# Mutating a minibinder against an Archaeoglobales CASTOR ACT domain-containing protein

The target was a CASTOR ACT domain-containing protein from Archaeoglobales, or possibly one domain of it.

Target sequence: MIEFVGEEIEIHPERFAVVKLRSLPDVNYVAVVRNKYYEVVMPEKELVKLEKFVECETGYRLITLDINVPLDVVGYISKVSSALANAKVPILILSLYTDRILVKEEFLDKALSVLKELGFKVRR

Starting minibinder: QNERPYDVKITINGETKTIKSEEELIEWIKEQGLSEEEQEIALRLARIMQKQKENGELEEGDPITATVSN

All structures and binding effects here are computed predictions, not experimental findings.

## Isoleucine 64 to leucine

On this prediction, isoleucine 64 to leucine would strengthen binding. In a binder loop, Ile64 had rested against target Phe53 and Val54, whereas leucine formed a backbone hydrogen bond with Val54. Binder Asp62 and Pro63 also settled against Val54, although binder Glu57 lost its salt bridge to target Lys52. Moving the side-chain branch away from the backbone may have let the loop fit better. This mutant became the baseline.

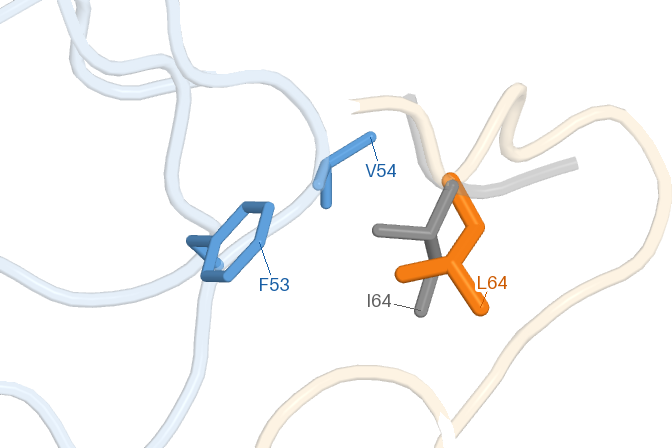
Isoleucine 64 to leucine near Phe53 and Val54, with the old side chain gray, the new one orange and target residues blue. In every panel, a dashed line is a polar contact in that particular model; the description keeps to bonds found in a majority of the models.

## Aspartate 62 to tryptophan, threonine 65 to tryptophan

With aspartate 62 and threonine 65 both changed to tryptophan, predicted binding fell far below the baseline. In the loop, Trp62 touched target Tyr37 and Val54 but gave up aspartate's salt bridge to Arg22 and hydrogen bond to Tyr37. On the third strand, Trp65 kept its backbone pairing but lost contact with target Glu55. Binder Leu64's backbone bond also vanished, suggesting that the added bulk disturbed the loop. Both mutations were dropped.

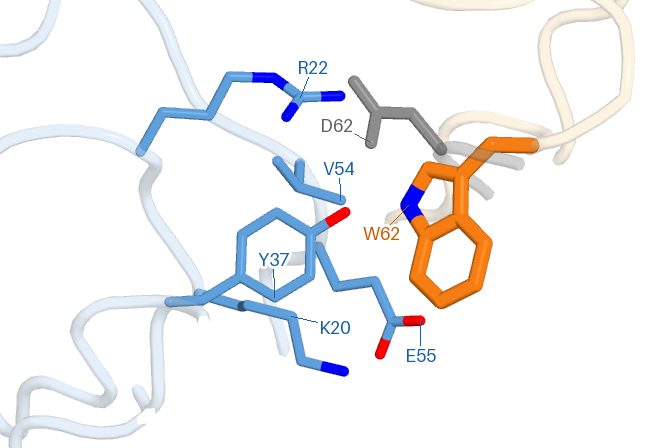
Aspartate 62 to tryptophan near target Arg22, Tyr37 and Val54.

## Leucine 45 to arginine

Summary for leucine 45 to arginine: a large predicted setback. From the binder's second helix, Leu45 had nestled against target Phe53 and Cys56. The mutant could not be placed reliably on the target, perhaps because burying a charge in that nonpolar spot is costly. Leucine stayed.

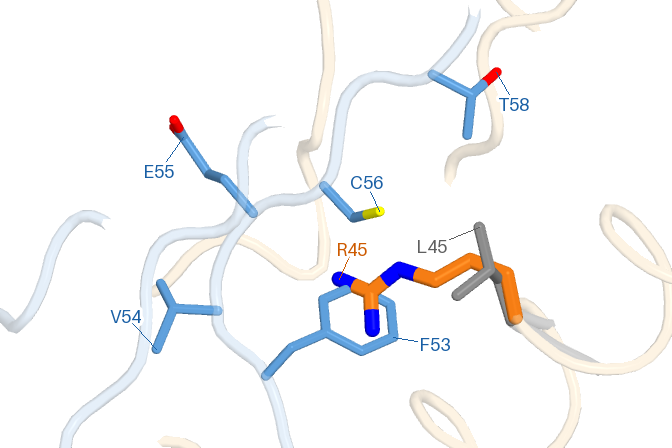
Leucine 45 to arginine, laid onto the baseline pose near target Phe53 and Cys56.

## Leucine 45 to asparagine, aspartate 62 to glycine

Versus the baseline, the mutant with leucine 45 to asparagine and aspartate 62 to glycine was probably a much weaker binder. Again no dependable binding geometry emerged. Asparagine is short and polar for the Phe53 patch on the target, and glycine has no side chain to offer target Arg22 or Tyr37. Either could have been responsible, and neither was kept.

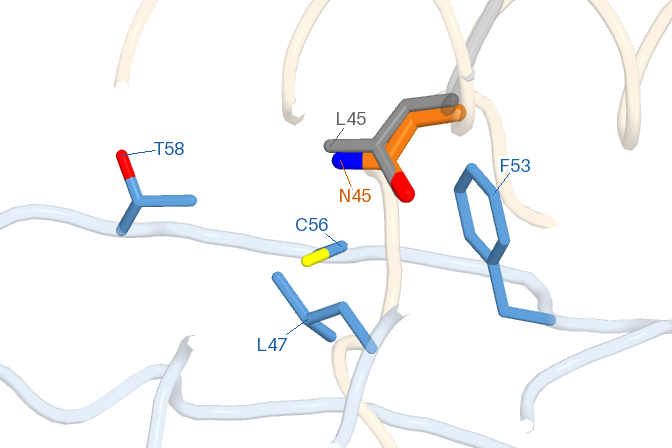
Leucine 45 to asparagine, laid onto the baseline pose near target Phe53 and Cys56.

## Arginine 44 to phenylalanine, threonine 67 to serine

Changing arginine 44 to phenylalanine and threonine 67 to serine gave a better predicted binder than the baseline. On the second helix, Arg44 had touched target Val48 and hydrogen-bonded to the nearby backbone. Phenylalanine instead lay against both Leu47 and Val48, a plausible nonpolar match. On the third strand, Ser67 preserved the backbone pairing with target Cys56 and Thr58 and showed a further hydrogen bond to Thr58. The credit could not be divided, and the pair entered the baseline.

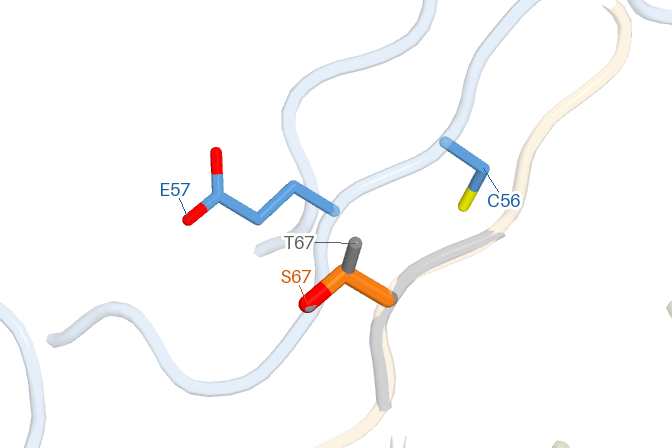
Threonine 67 to serine near target Cys56 and Glu57.

## Glutamate 38 to arginine, isoleucine 41 to leucine

Carrying glutamate 38 to arginine and isoleucine 41 to leucine, the binder was predicted to be stronger than the baseline. Both sit on the second helix. Glu38 had formed a salt bridge with target Arg15 while lying near the like-charged Glu44. Arginine reversed this, bridging to Glu44 while lying near Arg15, and added a hydrogen bond to target Thr58. Binder residue 41 shifted its contact from Glu44 to Thr58. The new contacts with Thr58 may explain the gain, and both mutations were carried forward.

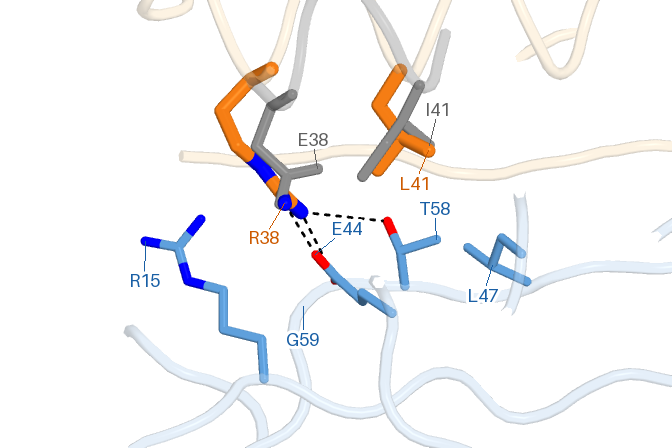
Glutamate 38 to arginine and isoleucine 41 to leucine near target Arg15, Glu44 and Thr58.

## Isoleucine 48 to lysine, glutamate 57 to aspartate

On this prediction, isoleucine 48 to lysine with glutamate 57 to aspartate would weaken binding. On the second helix, Ile48 had leaned against target Lys52 and Phe53. Lysine kept Phe53 and hydrogen-bonded to the backbone of target Leu50, but lost Lys52. In the binder loop, Asp57 touched that lysine, whereas Glu57 had only grazed target Arg22. The new contacts apparently did not compensate, and the baseline stood.

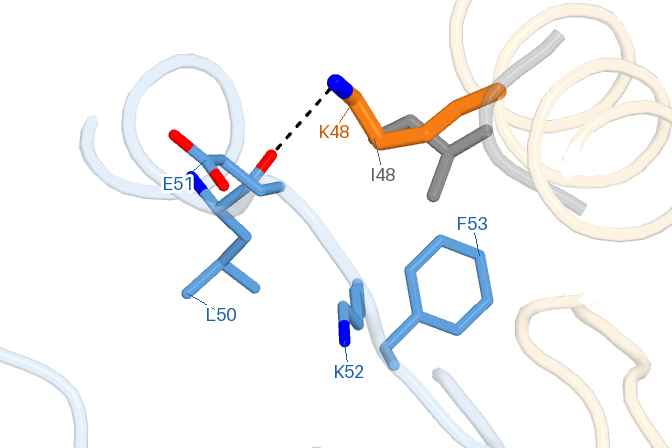
Isoleucine 48 to lysine near target Leu50, Lys52 and Phe53.

## Isoleucine 48 to lysine, aspartate 62 to glutamate

Isoleucine 48 to lysine plus aspartate 62 to glutamate on the binder: predicted binding went down. Glu62 retained aspartate's links to target Arg22, Tyr37 and Val54, while Lys48 again lost contact with target Lys52. Suspicion therefore fell on the lysine, though this pair could not settle the matter. Neither was adopted.

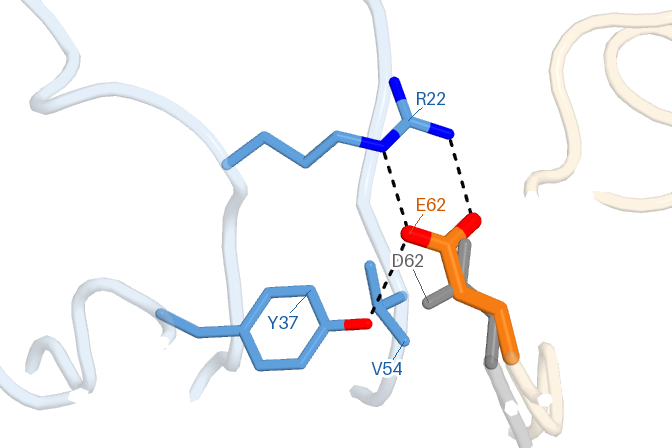
Aspartate 62 to glutamate near target Arg22, Tyr37 and Val54.

## Glutamine 52 to arginine, leucine 58 to tyrosine

Summary for glutamine 52 to arginine with leucine 58 to tyrosine: a major predicted setback. On the second helix, Arg52 kept glutamine's contact with target Lys52 and its hydrogen bond to the Phe53 backbone, but brought a positive charge close to target Arg22. In the loop, Leu58 had just brushed Arg22, and tyrosine found no lasting partner. Repulsion was a plausible but unisolated cause, and both were discarded.

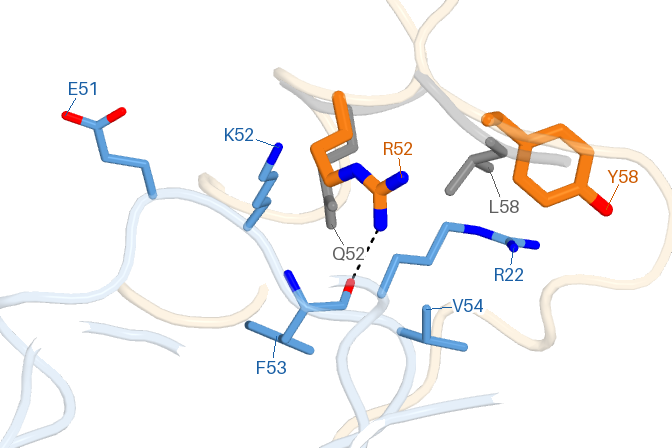
Glutamine 52 to arginine and leucine 58 to tyrosine near target Arg22, Lys52 and Phe53.

## Arginine 38 to phenylalanine, glutamate 59 to serine

Versus the baseline, arginine 38 to phenylalanine with glutamate 59 to serine probably made a far weaker binder. Phe38 still touched target Arg15 but lost the bonds to Glu44 and Thr58. In the loop, Ser59 exchanged a salt bridge with target Arg22 for a hydrogen bond to Tyr37, and binder Asp62 lost its Arg22 bridge too. Losing charge pairs at both sites likely mattered, and the baseline was retained.

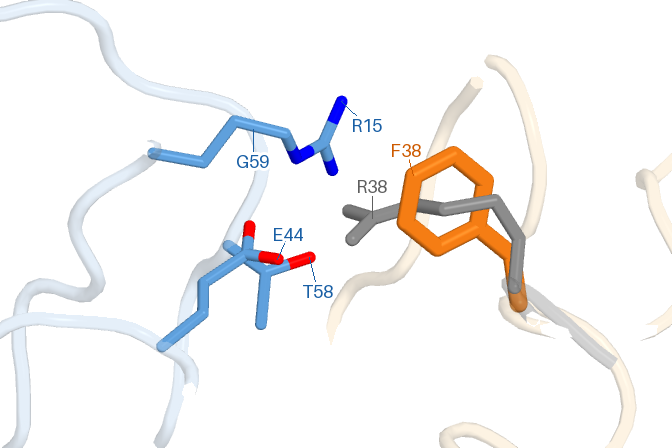
Arginine 38 to phenylalanine near target Arg15, Glu44 and Thr58.

## Leucine 58 to valine

The leucine 58 to valine mutant was predicted to bind about as well as the baseline. Leucine's marginal touch on target Arg22 disappeared, so this loop side chain seemed to contribute little. The mutation was not kept.

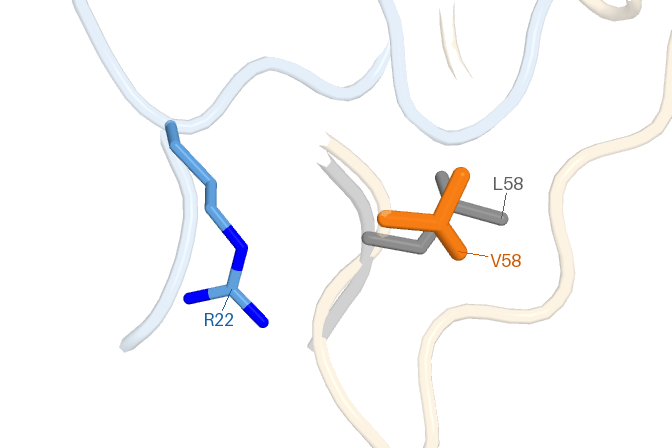
Leucine 58 to valine near target Arg22.

## Isoleucine 19 to alanine

Carrying isoleucine 19 to alanine, the binder was probably little different from the baseline in binding. This position on its second strand had no persistent target contact with either side chain, which fit the outcome. Isoleucine remained.

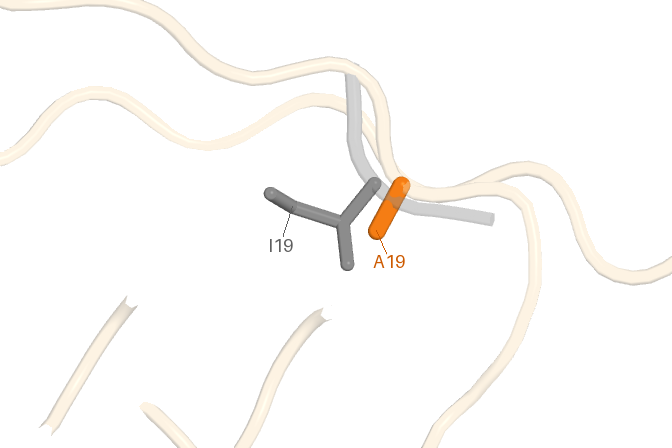
Isoleucine 19 to alanine, with no target residue close enough to show.

## Glutamine 52 to tyrosine, serine 67 to threonine

On this prediction, glutamine 52 to tyrosine with serine 67 to threonine would make binding weaker. Tyr52 lay against target Lys52 and Phe53 but lacked glutamine's hydrogen bond to the Phe53 backbone. Thr67 kept serine's hydrogen bonds and touched target Glu57. The missing bond was one possible cause, though restoring threonine may also have mattered. Both were set aside.

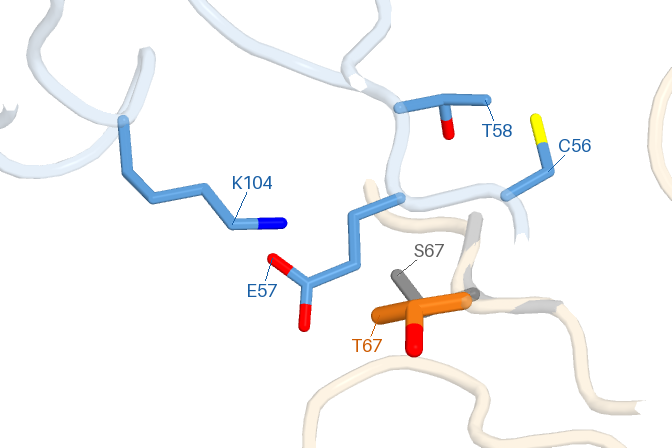
Serine 67 to threonine near target Cys56, Glu57 and Thr58.

## Isoleucine 48 to lysine

With isoleucine 48 to lysine alone, predicted binding dropped below the baseline. The hydrogen bond to the target's Leu50 backbone again replaced contact with Lys52. This showed that lysine by itself was enough to cause a predicted loss, perhaps because a charged, flexible chain suits the surface beside target Phe53 less than a compact nonpolar one. Isoleucine stayed.

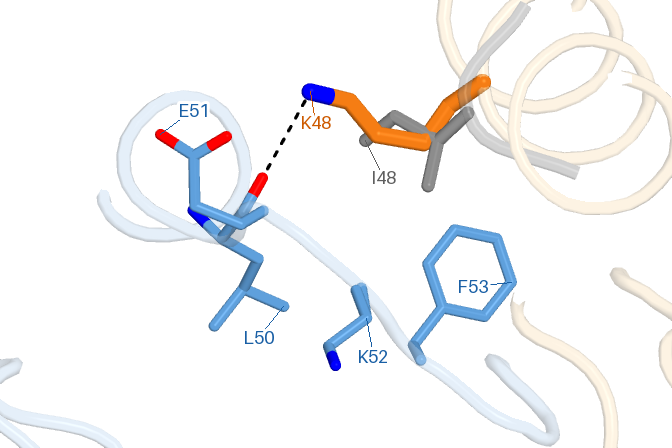
Isoleucine 48 to lysine beside target Leu50, Glu51, Lys52 and Phe53.

## Phenylalanine 44 to arginine, leucine 64 to isoleucine

Summary for phenylalanine 44 to arginine with leucine 64 to isoleucine: a steep predicted setback. Arg44 touched target Val48 but no longer Leu47, while Ile64 lost the backbone bond to target Val54 and only skimmed Phe53 and Val54. This double reversion supported the earlier changes without separating their shares, and it was rejected.

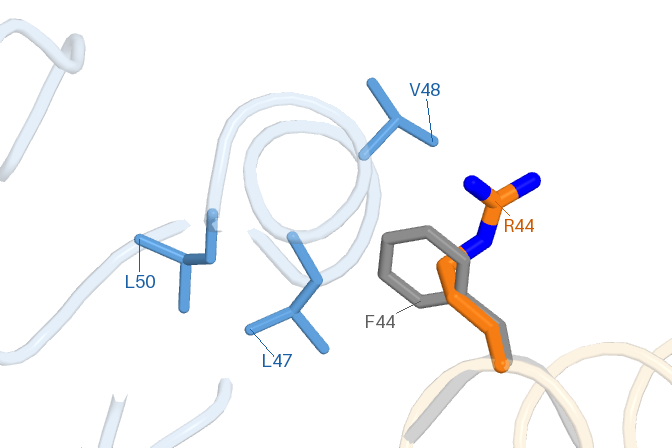
Phenylalanine 44 to arginine near target Leu47, Val48 and Leu50.

## Isoleucine 48 to leucine

Versus the baseline, the isoleucine 48 to leucine mutant was probably about an equally good binder. Leucine held on to target Phe53 and traded Lys52 for Leu50 and Glu51. Nonpolar character at a similar size thus seemed to matter more than the Lys52 contact itself. The baseline was unchanged.

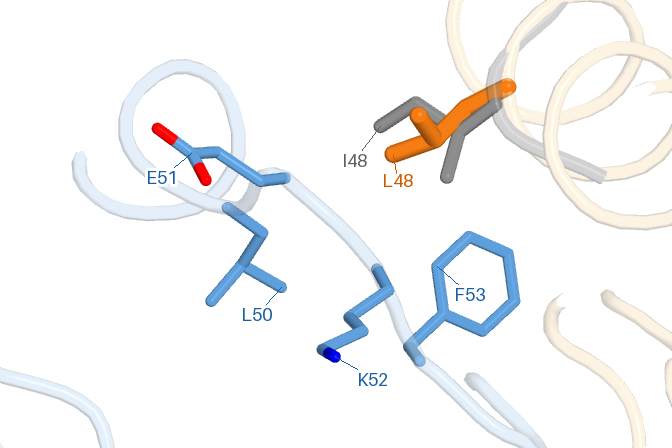
Isoleucine 48 to leucine near target Leu50, Glu51, Lys52 and Phe53.

## Isoleucine 48 to tyrosine, glutamate 59 to aspartate

Changing isoleucine 48 to tyrosine and glutamate 59 to aspartate gave a far worse predicted binder. Tyr48 spread across target Leu50 through Phe53 and added backbone hydrogen bonds, while Asp59 kept the salt bridge to target Arg22. Binder Ala66 lost contact with Phe53, hinting at crowding, but the contacts did not explain so large a fall. Neither mutation was retained.

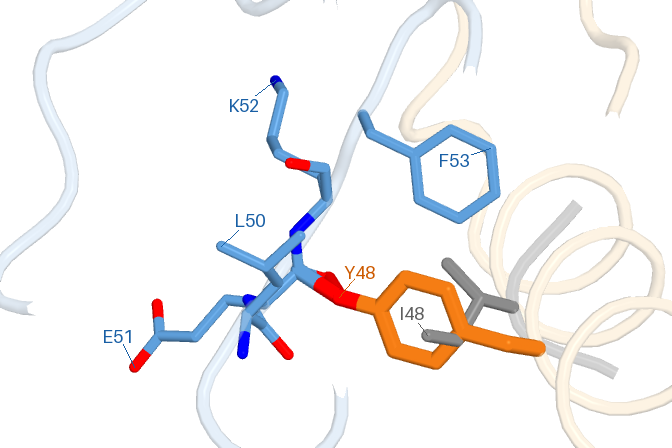
Isoleucine 48 to tyrosine near target Leu50, Glu51, Lys52 and Phe53.

## Leucine 45 to phenylalanine, aspartate 62 to histidine

Carrying leucine 45 to phenylalanine and aspartate 62 to histidine, the binder was probably much weaker than the baseline. Phe45 reached target Leu47 and Thr58 as well as Phe53 and Cys56, but binder Leu41 lost Thr58. His62 kept the hydrogen bond to target Tyr37 but not the Arg22 salt bridge, and binder Leu64 lost its backbone bond. Crowding, lost charge or both may have been at work, and the baseline held.

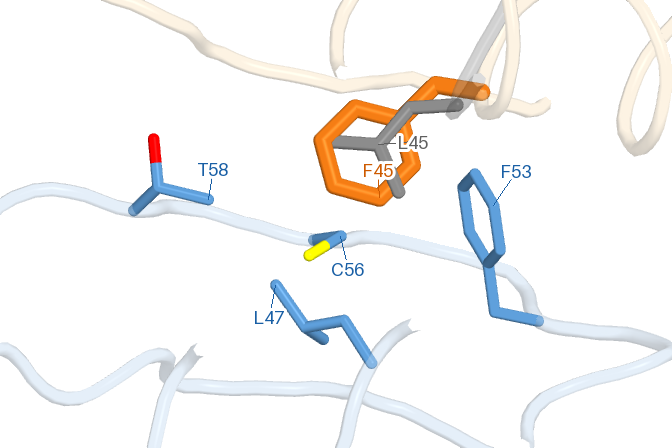
Leucine 45 to phenylalanine near target Leu47, Phe53, Cys56 and Thr58.

## What the predictions favored

The best design carried Arg38, Leu41, Phe44, Leu64 and Ser67. Its modelled interface was confident, and it was predicted to bind far better than the start.

Final sequence: QNERPYDVKITINGETKTIKSEEELIEWIKEQGLSEERQELALFLARIMQKQKENGELEEGDPLTASVSN

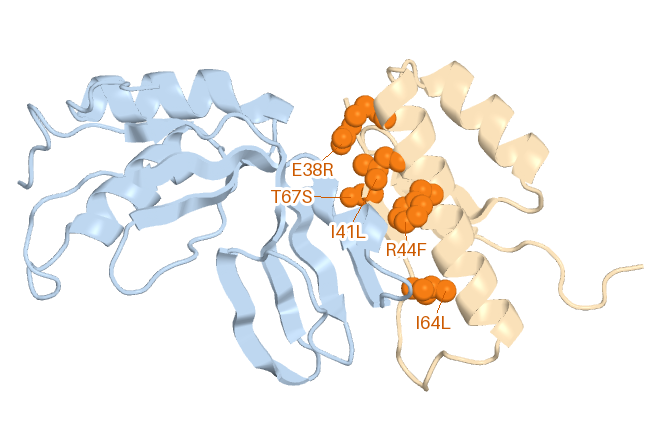
The final complex, with the target pale blue, the binder pale orange and side chains that differ from the start as orange spheres.

The predictions favored a nonpolar center around target Phe53, made of binder Leu45, Met49, Ala66 and isoleucine or leucine at 48, with Phe44 covering target Leu47 and Val48. Alongside it, binder Leu64, Thr65 and Ser67 paired their backbones with target Val54, Cys56 and Thr58.

At the edges, the favored pattern was acidic binder residues at 59 and 62 facing target Arg22, and a neutral Gln52 bonding to the Phe53 backbone. Binder Arg38 reached target Glu44 and, together with Leu41, Thr58.

The predictions argued against positive charge at binder positions 45 and 48. Less certainly, because these mutations came in pairs, they also disfavored arginine at 52, loss of the loop's acids, and aromatic rings at 38, 45, 48, 52, 62 or 65.